A review of minibinder mutations against a Caudoviricetes structural protein

The binder covers a mixed surface on a structural protein from Caudoviricetes, the tailed bacteriophages. Helices, strand residues and loops meet there, placing hydrophobic side chains among polar ones. The binder has 83 residues and faces this surface with its first and third helices.

Target sequence: MGKPRMQLQELLKQIAANVYFQPPNNTQMKYPCIIYNREATDTEFADNSPYRHTKRYSVTVIDKNPDSPIPDKVAQLPMCAHNRFFVNDGLNHDVFSLYF

Starting binder: SDDDDDKPVDRRHARAFYRELRRQARQLVREVRRSAKNQRKFRRLARKVFRALRRFRRARTYKEFYSAMFLIMLTMFLIPQLQ

Computed backbone of the complex, before any changes:
Amino acid sequence: MGKPRMQLQELLKQIAANVYFQPPNNTQMKYPCIIYNREATDTEFADNSPYRHTKRYSVTVIDKNPDSPIPDKVAQLPMCAHNRFFVNDGLNHDVFSLYF
Amino acid sequence: SDDDDDKPVDRRHARAFYRELRRQARQLVREVRRSAKNQRKFRRLARKVFRALRRFRRARTYKEFYSAMFLIMLTMFLIPQLQ
Repeated sequence: MGKPRMQLQELLKQIAANVYFQPPNNTQMKYPCIIYNREATDTEFADNSPYRHTKRYSVTVIDKNPDSPIPDKVAQLPMCAHNRFFVNDGLNHDVFSLYF
Repeated sequence: SDDDDDKPVDRRHARAFYRELRRQARQLVREVRRSAKNQRKFRRLARKVFRALRRFRRARTYKEFYSAMFLIMLTMFLIPQLQ
């Protein structure tokens, strides 16, 4: 099994066909897709410290279909929380945090 | 730092993450058990997630740790699909 990020890539590919890690701004993306970015993990929660070997990712589901099943599937991942939703250029965005 | 598959895992931090994963897995299994359409497949996946949780708890290297975590996450993703 490859590096942890590649394991996360494989996991997200079970949910959506198009998965991009930290794509450059000019990336021509296919929709629906999942975009994920590594975040700084400098915040500790009260009784639940982030595990030192796990990282926090921002995971964004982007889909033209307002009834997309993908956000619900991402929300079902353990250690995953929905942060916000917005629409831009006719595309629905659901943003999550995920520890992996 | 997290690319070295053979380094020992910090067991204190592993315990905290394990407890939260186990809590979420128990809750998920409880929520799906009654509504799963394929009870045989549900029981198989439920056994797999708890077996993977045990491997995660007992992991001594990063490779063992992340392999078990992948299995936990994958099986927990698959279980709700049986509803």

All structures and binding effects here are computed, not measured. Each step mutates the baseline, meaning the best design so far, and mutations carry forward only where stated.

Step 1 is D5E+S67E+M69Y. Binder D5, in the N-terminal loop, grazes target M1. On helix 3, S67 brushes target M1 and Q7, and M69 rests on target T54 and F100. Predicted binding improves greatly, and this becomes the baseline. E5 forms a salt bridge with target K3, E67 has no lasting contact, and Y69 lies against target F100 while hydrogen bonding to the backbone of target Y99. Binder Y66 and F70 also gain contacts with target F100. Tyrosine plausibly suits a site offering both an aromatic partner and accessible backbone, although the three mutations are not separated.

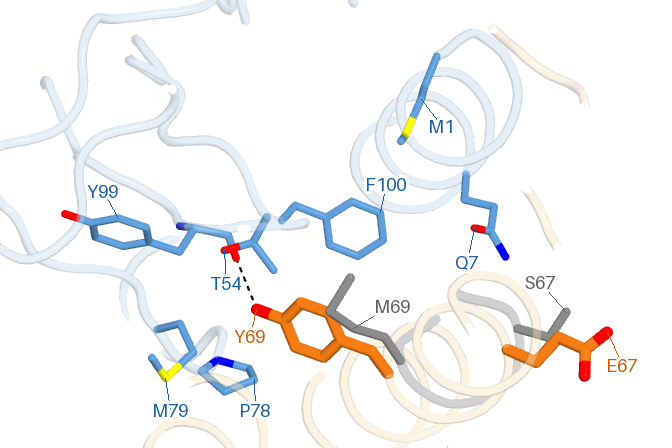
M69Y and S67E near target M1, Q7, T54, Y99 and F100, with old side chains gray, new ones orange and target residues blue. The close-ups each come from a single predicted structure, whose polar contacts are dashed; the text follows the consensus of the predictions, so the two can differ.

Step 2 is D2Q+E5Y+P80H. Binder D2, in the loop, has no regular partner, E5 pairs with target K3, and P80, late in helix 3, touches target Q76. This variant is expected to bind about as well as the baseline, which stays. Q2 remains free, Y5 lies on target K3 and P4, and H80 adds a hydrogen bond to the backbone of target Q76. These gains may offset losing the salt bridge and binder Q24's hydrogen bond to target M79.

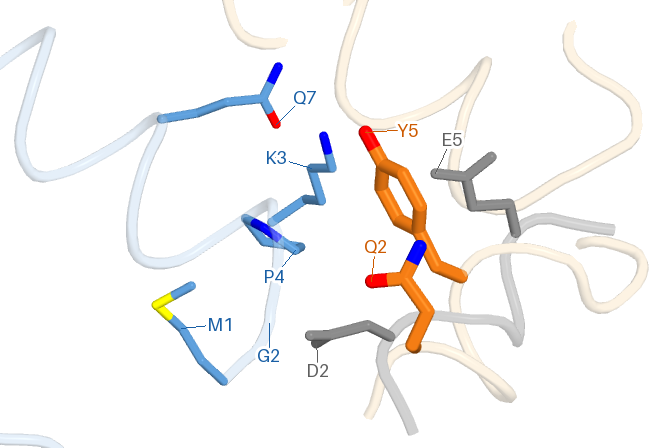
E5Y and D2Q beside target M1, K3 and P4.

Step 3 is D2E+Y69V. Binder D2 is unengaged, whereas Y69 meets target F100 and the Y99 backbone. The modelled interface is far poorer than the baseline's. The variant cannot be placed reliably, so its contacts are unknown. Valine is short, lacks a hydroxyl and is a weak helix former, any of which could matter.

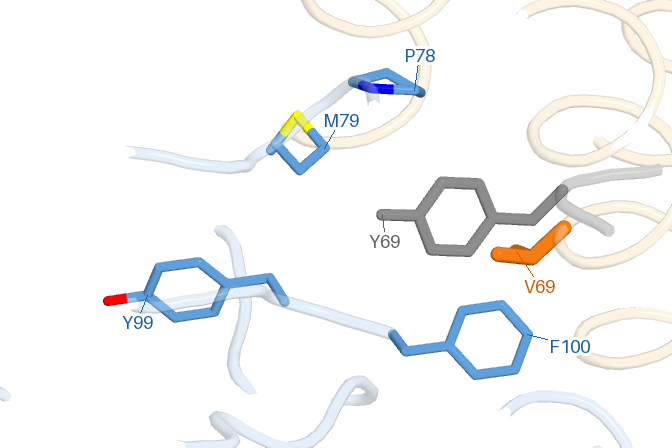
Y69V beside target P78, M79, Y99 and F100.

Step 4, S1T+Y69L, changes the binder's free first residue and the same tyrosine facing target Y99 and F100. This sequence is predicted to bind much more loosely. T1 stays free, and L69 still touches target F100 but cannot bond to the Y99 backbone. Binder Y66 also loses its hydrogen bond to target H53, and binder F70 leaves target F100. Hydrophobic bulk alone seems insufficient at position 69.

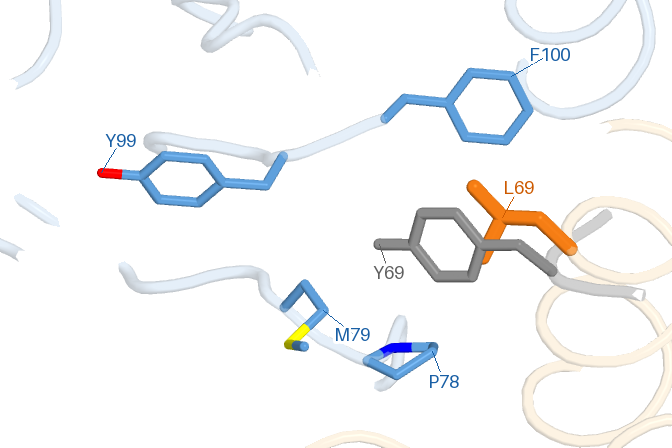
Y69L with target P78, M79, Y99 and F100.

Step 5 is E20L+L74Q+P80D. Binder E20, on helix 1, rests on target M79, L74 skims target L11 and Q14, and P80 meets target Q76. Computed binding deteriorates sharply from the baseline. No dependable arrangement of the complex emerges, so contacts cannot show which mutation is responsible.

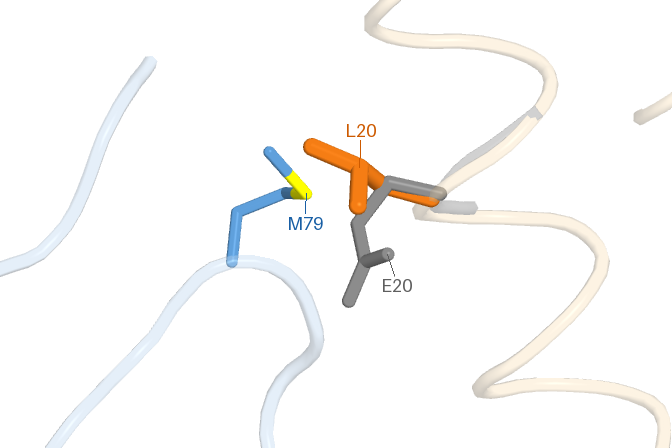
E20L near target M79, with the variant laid onto the baseline's pose.

Step 6 is E20K+Y62H+F70N. Binder E20 touches target M79, while Y62, on helix 3, lies on target H53 and bonds to the R52 backbone. Binder F70 covers target Q7, E10, L11 and F100. The prediction for this variant is much worse binding. Its placement is uncertain. Swapping a broad ring for a small amide at position 70 could be costly, but the other mutations may contribute.

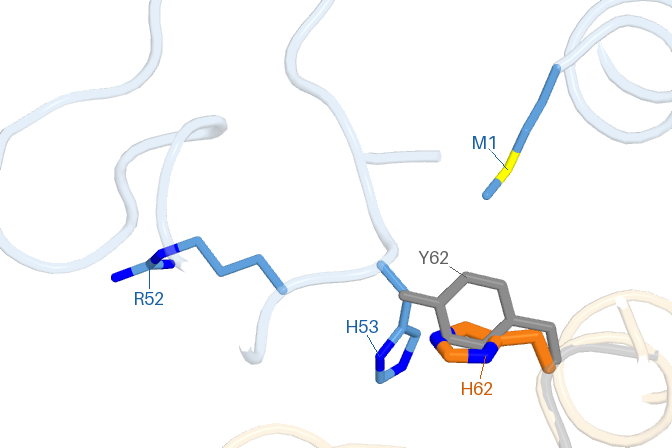
Y62H near target R52 and H53, with the variant laid onto the baseline's pose.

Step 7 is D2I+D10V+Y66T. In the binder's loop, D2 is free and D10 touches target Y51. On helix 3, Y66 sits against target P4 and F100 and hydrogen bonds to the backbones of target H53 and F100. The interface is predicted to be far weaker than the baseline's. I2 stays free, V10 meets target R52, and T66 keeps only target P4, while binder F70 loses target E10 and L11. Threonine probably cannot reach tyrosine's partners, though its effect is not isolated.

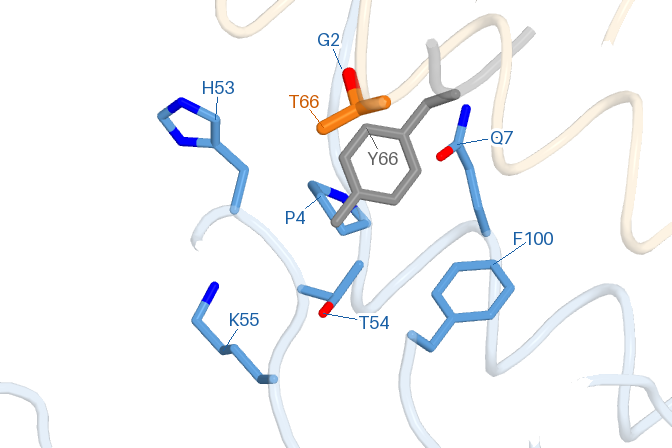
Y66T among target P4, H53, T54 and F100.

Step 8 is F17I+Y69F+P80R. Binder F17, on helix 1, contacts target T54, M79 and Y99, Y69 engages target Y99 and F100, and P80 touches target Q76. The sequence is expected to bind much more loosely, and it yields no trustworthy pose. Phenylalanine lacks tyrosine's hydrogen-bonding hydroxyl, but with three mutations that is only one possible cause.

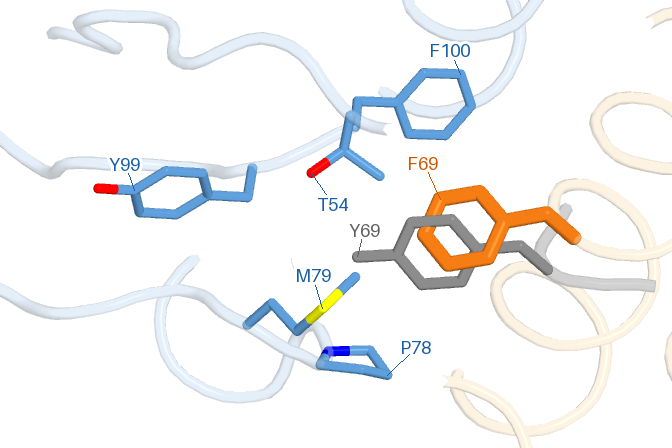
Y69F beside target T54, M79, Y99 and F100.

Step 9 is M73L+F77W, both on helix 3. Binder M73 sits among target L11, P78 and F100, and F77 against target Q14, I15 and K73. Predicted binding falls far below the baseline. Yet L73 keeps the same partners, and W77 adds target Q76, L77 and a hydrogen bond to the K73 backbone. The contacts do not explain the loss, a reminder that touching more residues need not mean fitting better.

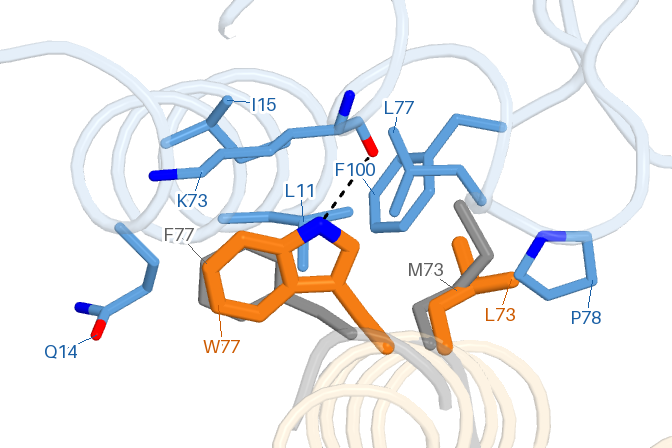
F77W and M73L with target L11, Q14, I15, K73, P78 and F100.

Step 10 is D2E+F65K. Binder D2 has no stable contact, and F65, on helix 3, leans on target H53 and T54. In the model, this variant binds far worse. Neither new residue holds on to the target, and binder H13 and F70 also lose contacts. A flexible, charged lysine is probably a poor substitute for a flat nonpolar ring here.

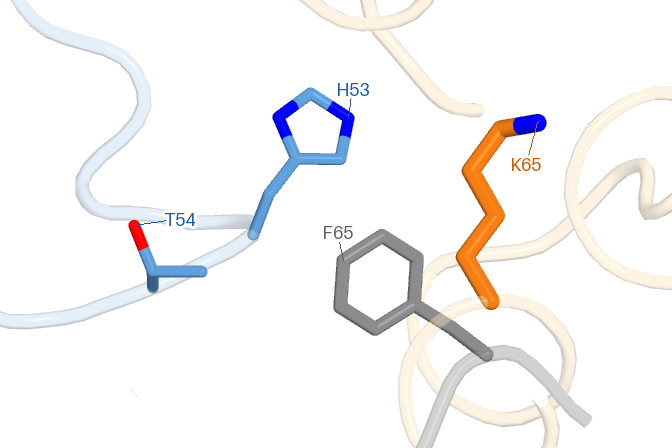
F65K beside target H53 and T54.

Step 11 is Q24E+F65R+Y66R. Binder Q24, on helix 1, touches target P78 and bonds to the M79 backbone, while binder F65 and Y66 together cover target P4, H53, T54 and F100. The computed interface is much worse than the baseline's, with no reliable geometry. Replacing adjacent rings with arginines may remove packing and crowd positive charge, though Q24E could also matter.

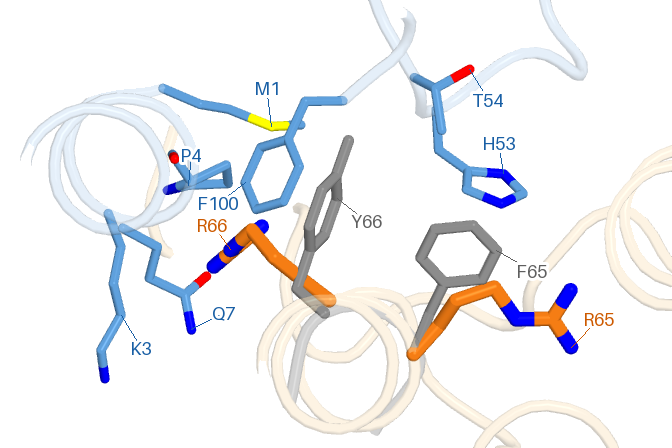
Y66R and F65R near target P4, H53, T54 and F100, with the variant laid onto the baseline's pose.

Step 12 is S1R+F65Y. Binder S1 is unengaged, and F65 lies on target H53 and T54. The sequence carrying both is predicted to bind far less tightly. R1 finds no partner, Y65 retains only target H53, and binder Y66 loses its packing and hydrogen bond with target F100. The added hydroxyl may shift the ring and disturb its neighbor.

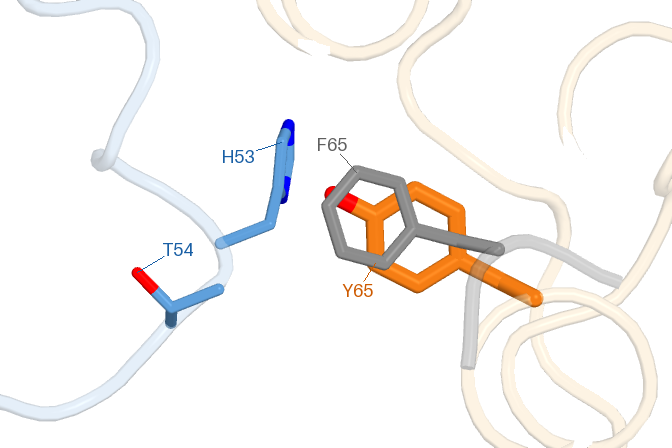
F65Y beside target H53 and T54.

Step 13 is F65Y+M73L, changing the binder's ring on target H53 and T54 and its methionine among target L11, P78 and F100. Modelled binding deteriorates greatly, and the binder's position is unresolved. Both mutations appear in earlier losses with other partners, which casts suspicion on each without isolating either.

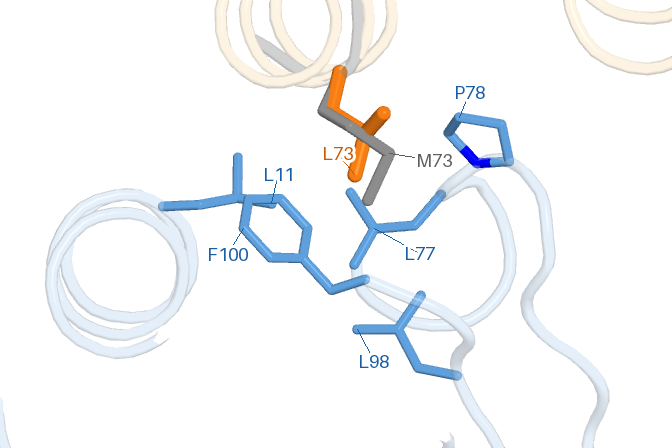
M73L among target L11, L77, P78, L98 and F100.

Step 14 is F65H+P80M. Binder F65 contacts target H53 and T54, and P80 contacts target Q76. This variant is expected to bind much worse. There is no credible pose to inspect, but the result fits a preference for a nonpolar ring at position 65.

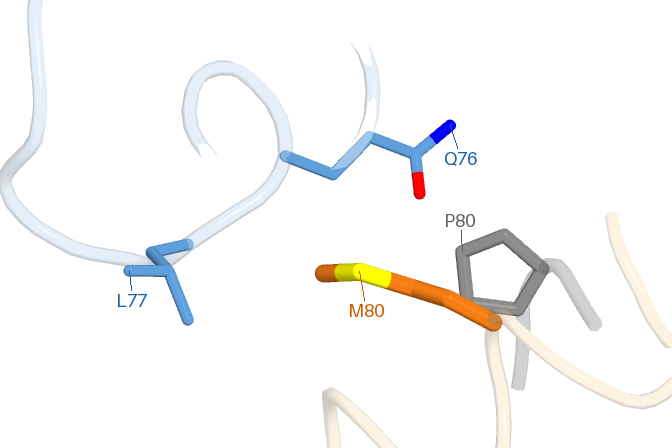
P80M beside target Q76 and L77.

Step 15 is F17I+P80N. Binder F17 rests on target T54, M79 and Y99, and P80 on target Q76. The predicted interface is better than the baseline's, so both mutations carry forward. I17 keeps target M79 and now meets P50 and Y51 in the target's loop. N80 stays on target Q76, which gains a hydrogen bond from binder Q81, while binder Q24 loses its bond to target M79. Isoleucine may fit the loop better, or removing proline may let the helix end adjust. Since F17I also appears in step 8, that loss likely involves its companions.

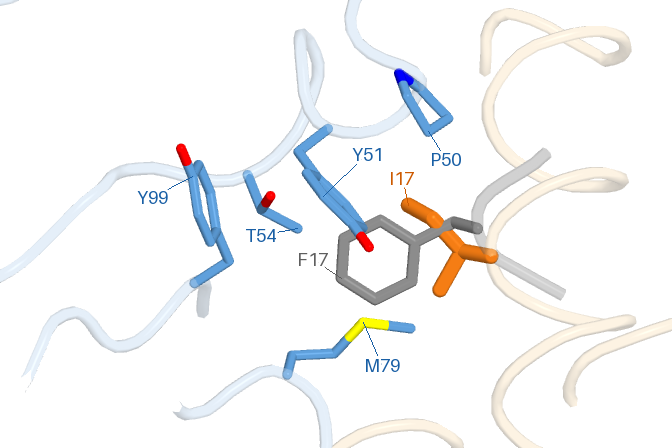
F17I among target P50, Y51, T54, M79 and Y99.

Step 16 is E5I+Y69Q+M73L. In the new baseline, binder E5 only grazes target K3, Y69 engages target T54, Y99 and F100, and M73 sits among target L11, L77, P78 and F100. This sequence is computed to bind much more loosely and cannot be positioned with confidence. Glutamine can hydrogen bond but has no ring, which may matter alongside the recurring M73L.

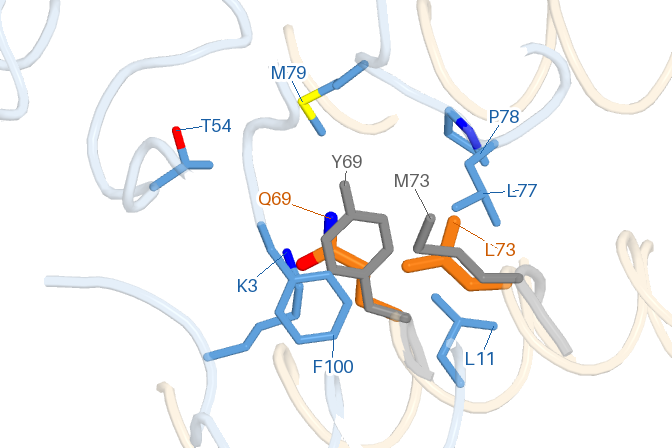
M73L and Y69Q with target L11, T54, L77, P78 and F100.

Step 17 is R12K+L21I, both on helix 1. Binder R12 brushes target N48, and L21 lies on target P78 and M79. Predicted binding holds about steady, and the baseline stays. K12 has no lasting contact and I21 keeps only target P78, but binder Y69 and M73 pick up target M79, perhaps compensating.

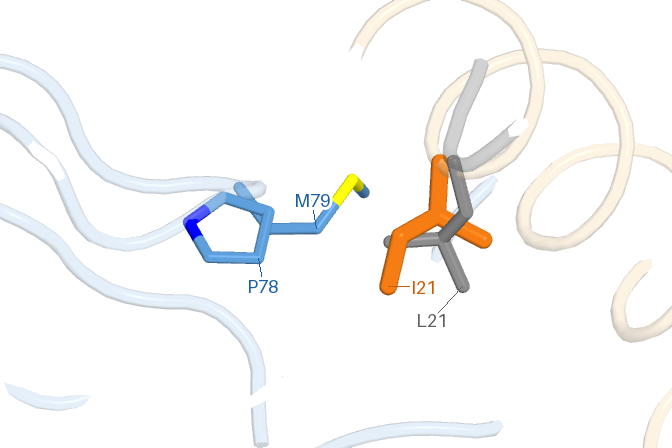
L21I beside target P78 and M79.

Step 18 is D4E+Q24M+M73A. Binder D4, in the loop, skims target M1, Q24 touches target P78, and M73 contacts target L11, L77, P78 and F100. The variant is predicted to bind far worse, with no settled pose. Alanine would probably leave a gap in that hydrophobic cluster, although it is not tested alone.

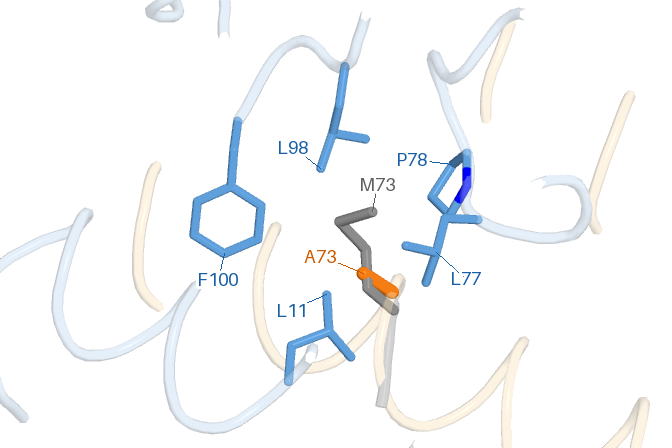
M73A among target L11, L77, P78, L98 and F100.

The best design overall comes from step 15 and carries D5E+F17I+S67E+M69Y+P80N. Its interface is modelled with confidence, and its predicted binding is far better than the starting binder's.

Final binder: SDDDEDKPVDRRHARAIYRELRRQARQLVREVRRSAKNQRKFRRLARKVFRALRRFRRARTYKEFYEAYFLIMLTMFLINQLQ

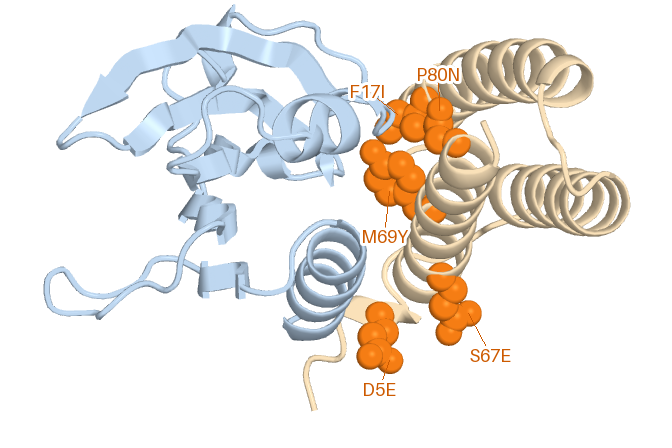
The whole final complex, with the target pale blue, the binder pale orange and side chains that differ from the start as orange spheres.

The predictions favor an aromatic, hydrophobic face on binder helix 3, centered on target F100. Binder positions 66 and 69 appear to want tyrosine, which combines packing with hydrogen bonds to the target's backbone. Position 65 does best as phenylalanine against target T54, and position 73 as methionine among target L11, L77, P78 and F100. Binder F70 and F77 extend this face across the target's helices and are worth keeping, on thinner evidence. At the edges, the predictions favor binder I17 and N80 as a pair, and tolerate some change at positions 2, 5, 12 and 21.

They disfavor smaller or charged residues on the central face, and even conservative mutations such as F65Y, Y69F and M73L appear only in designs predicted to bind far worse. Because every step combines mutations, these preferences are inferences, firmest at binder positions 65, 69 and 73, where several variants agree.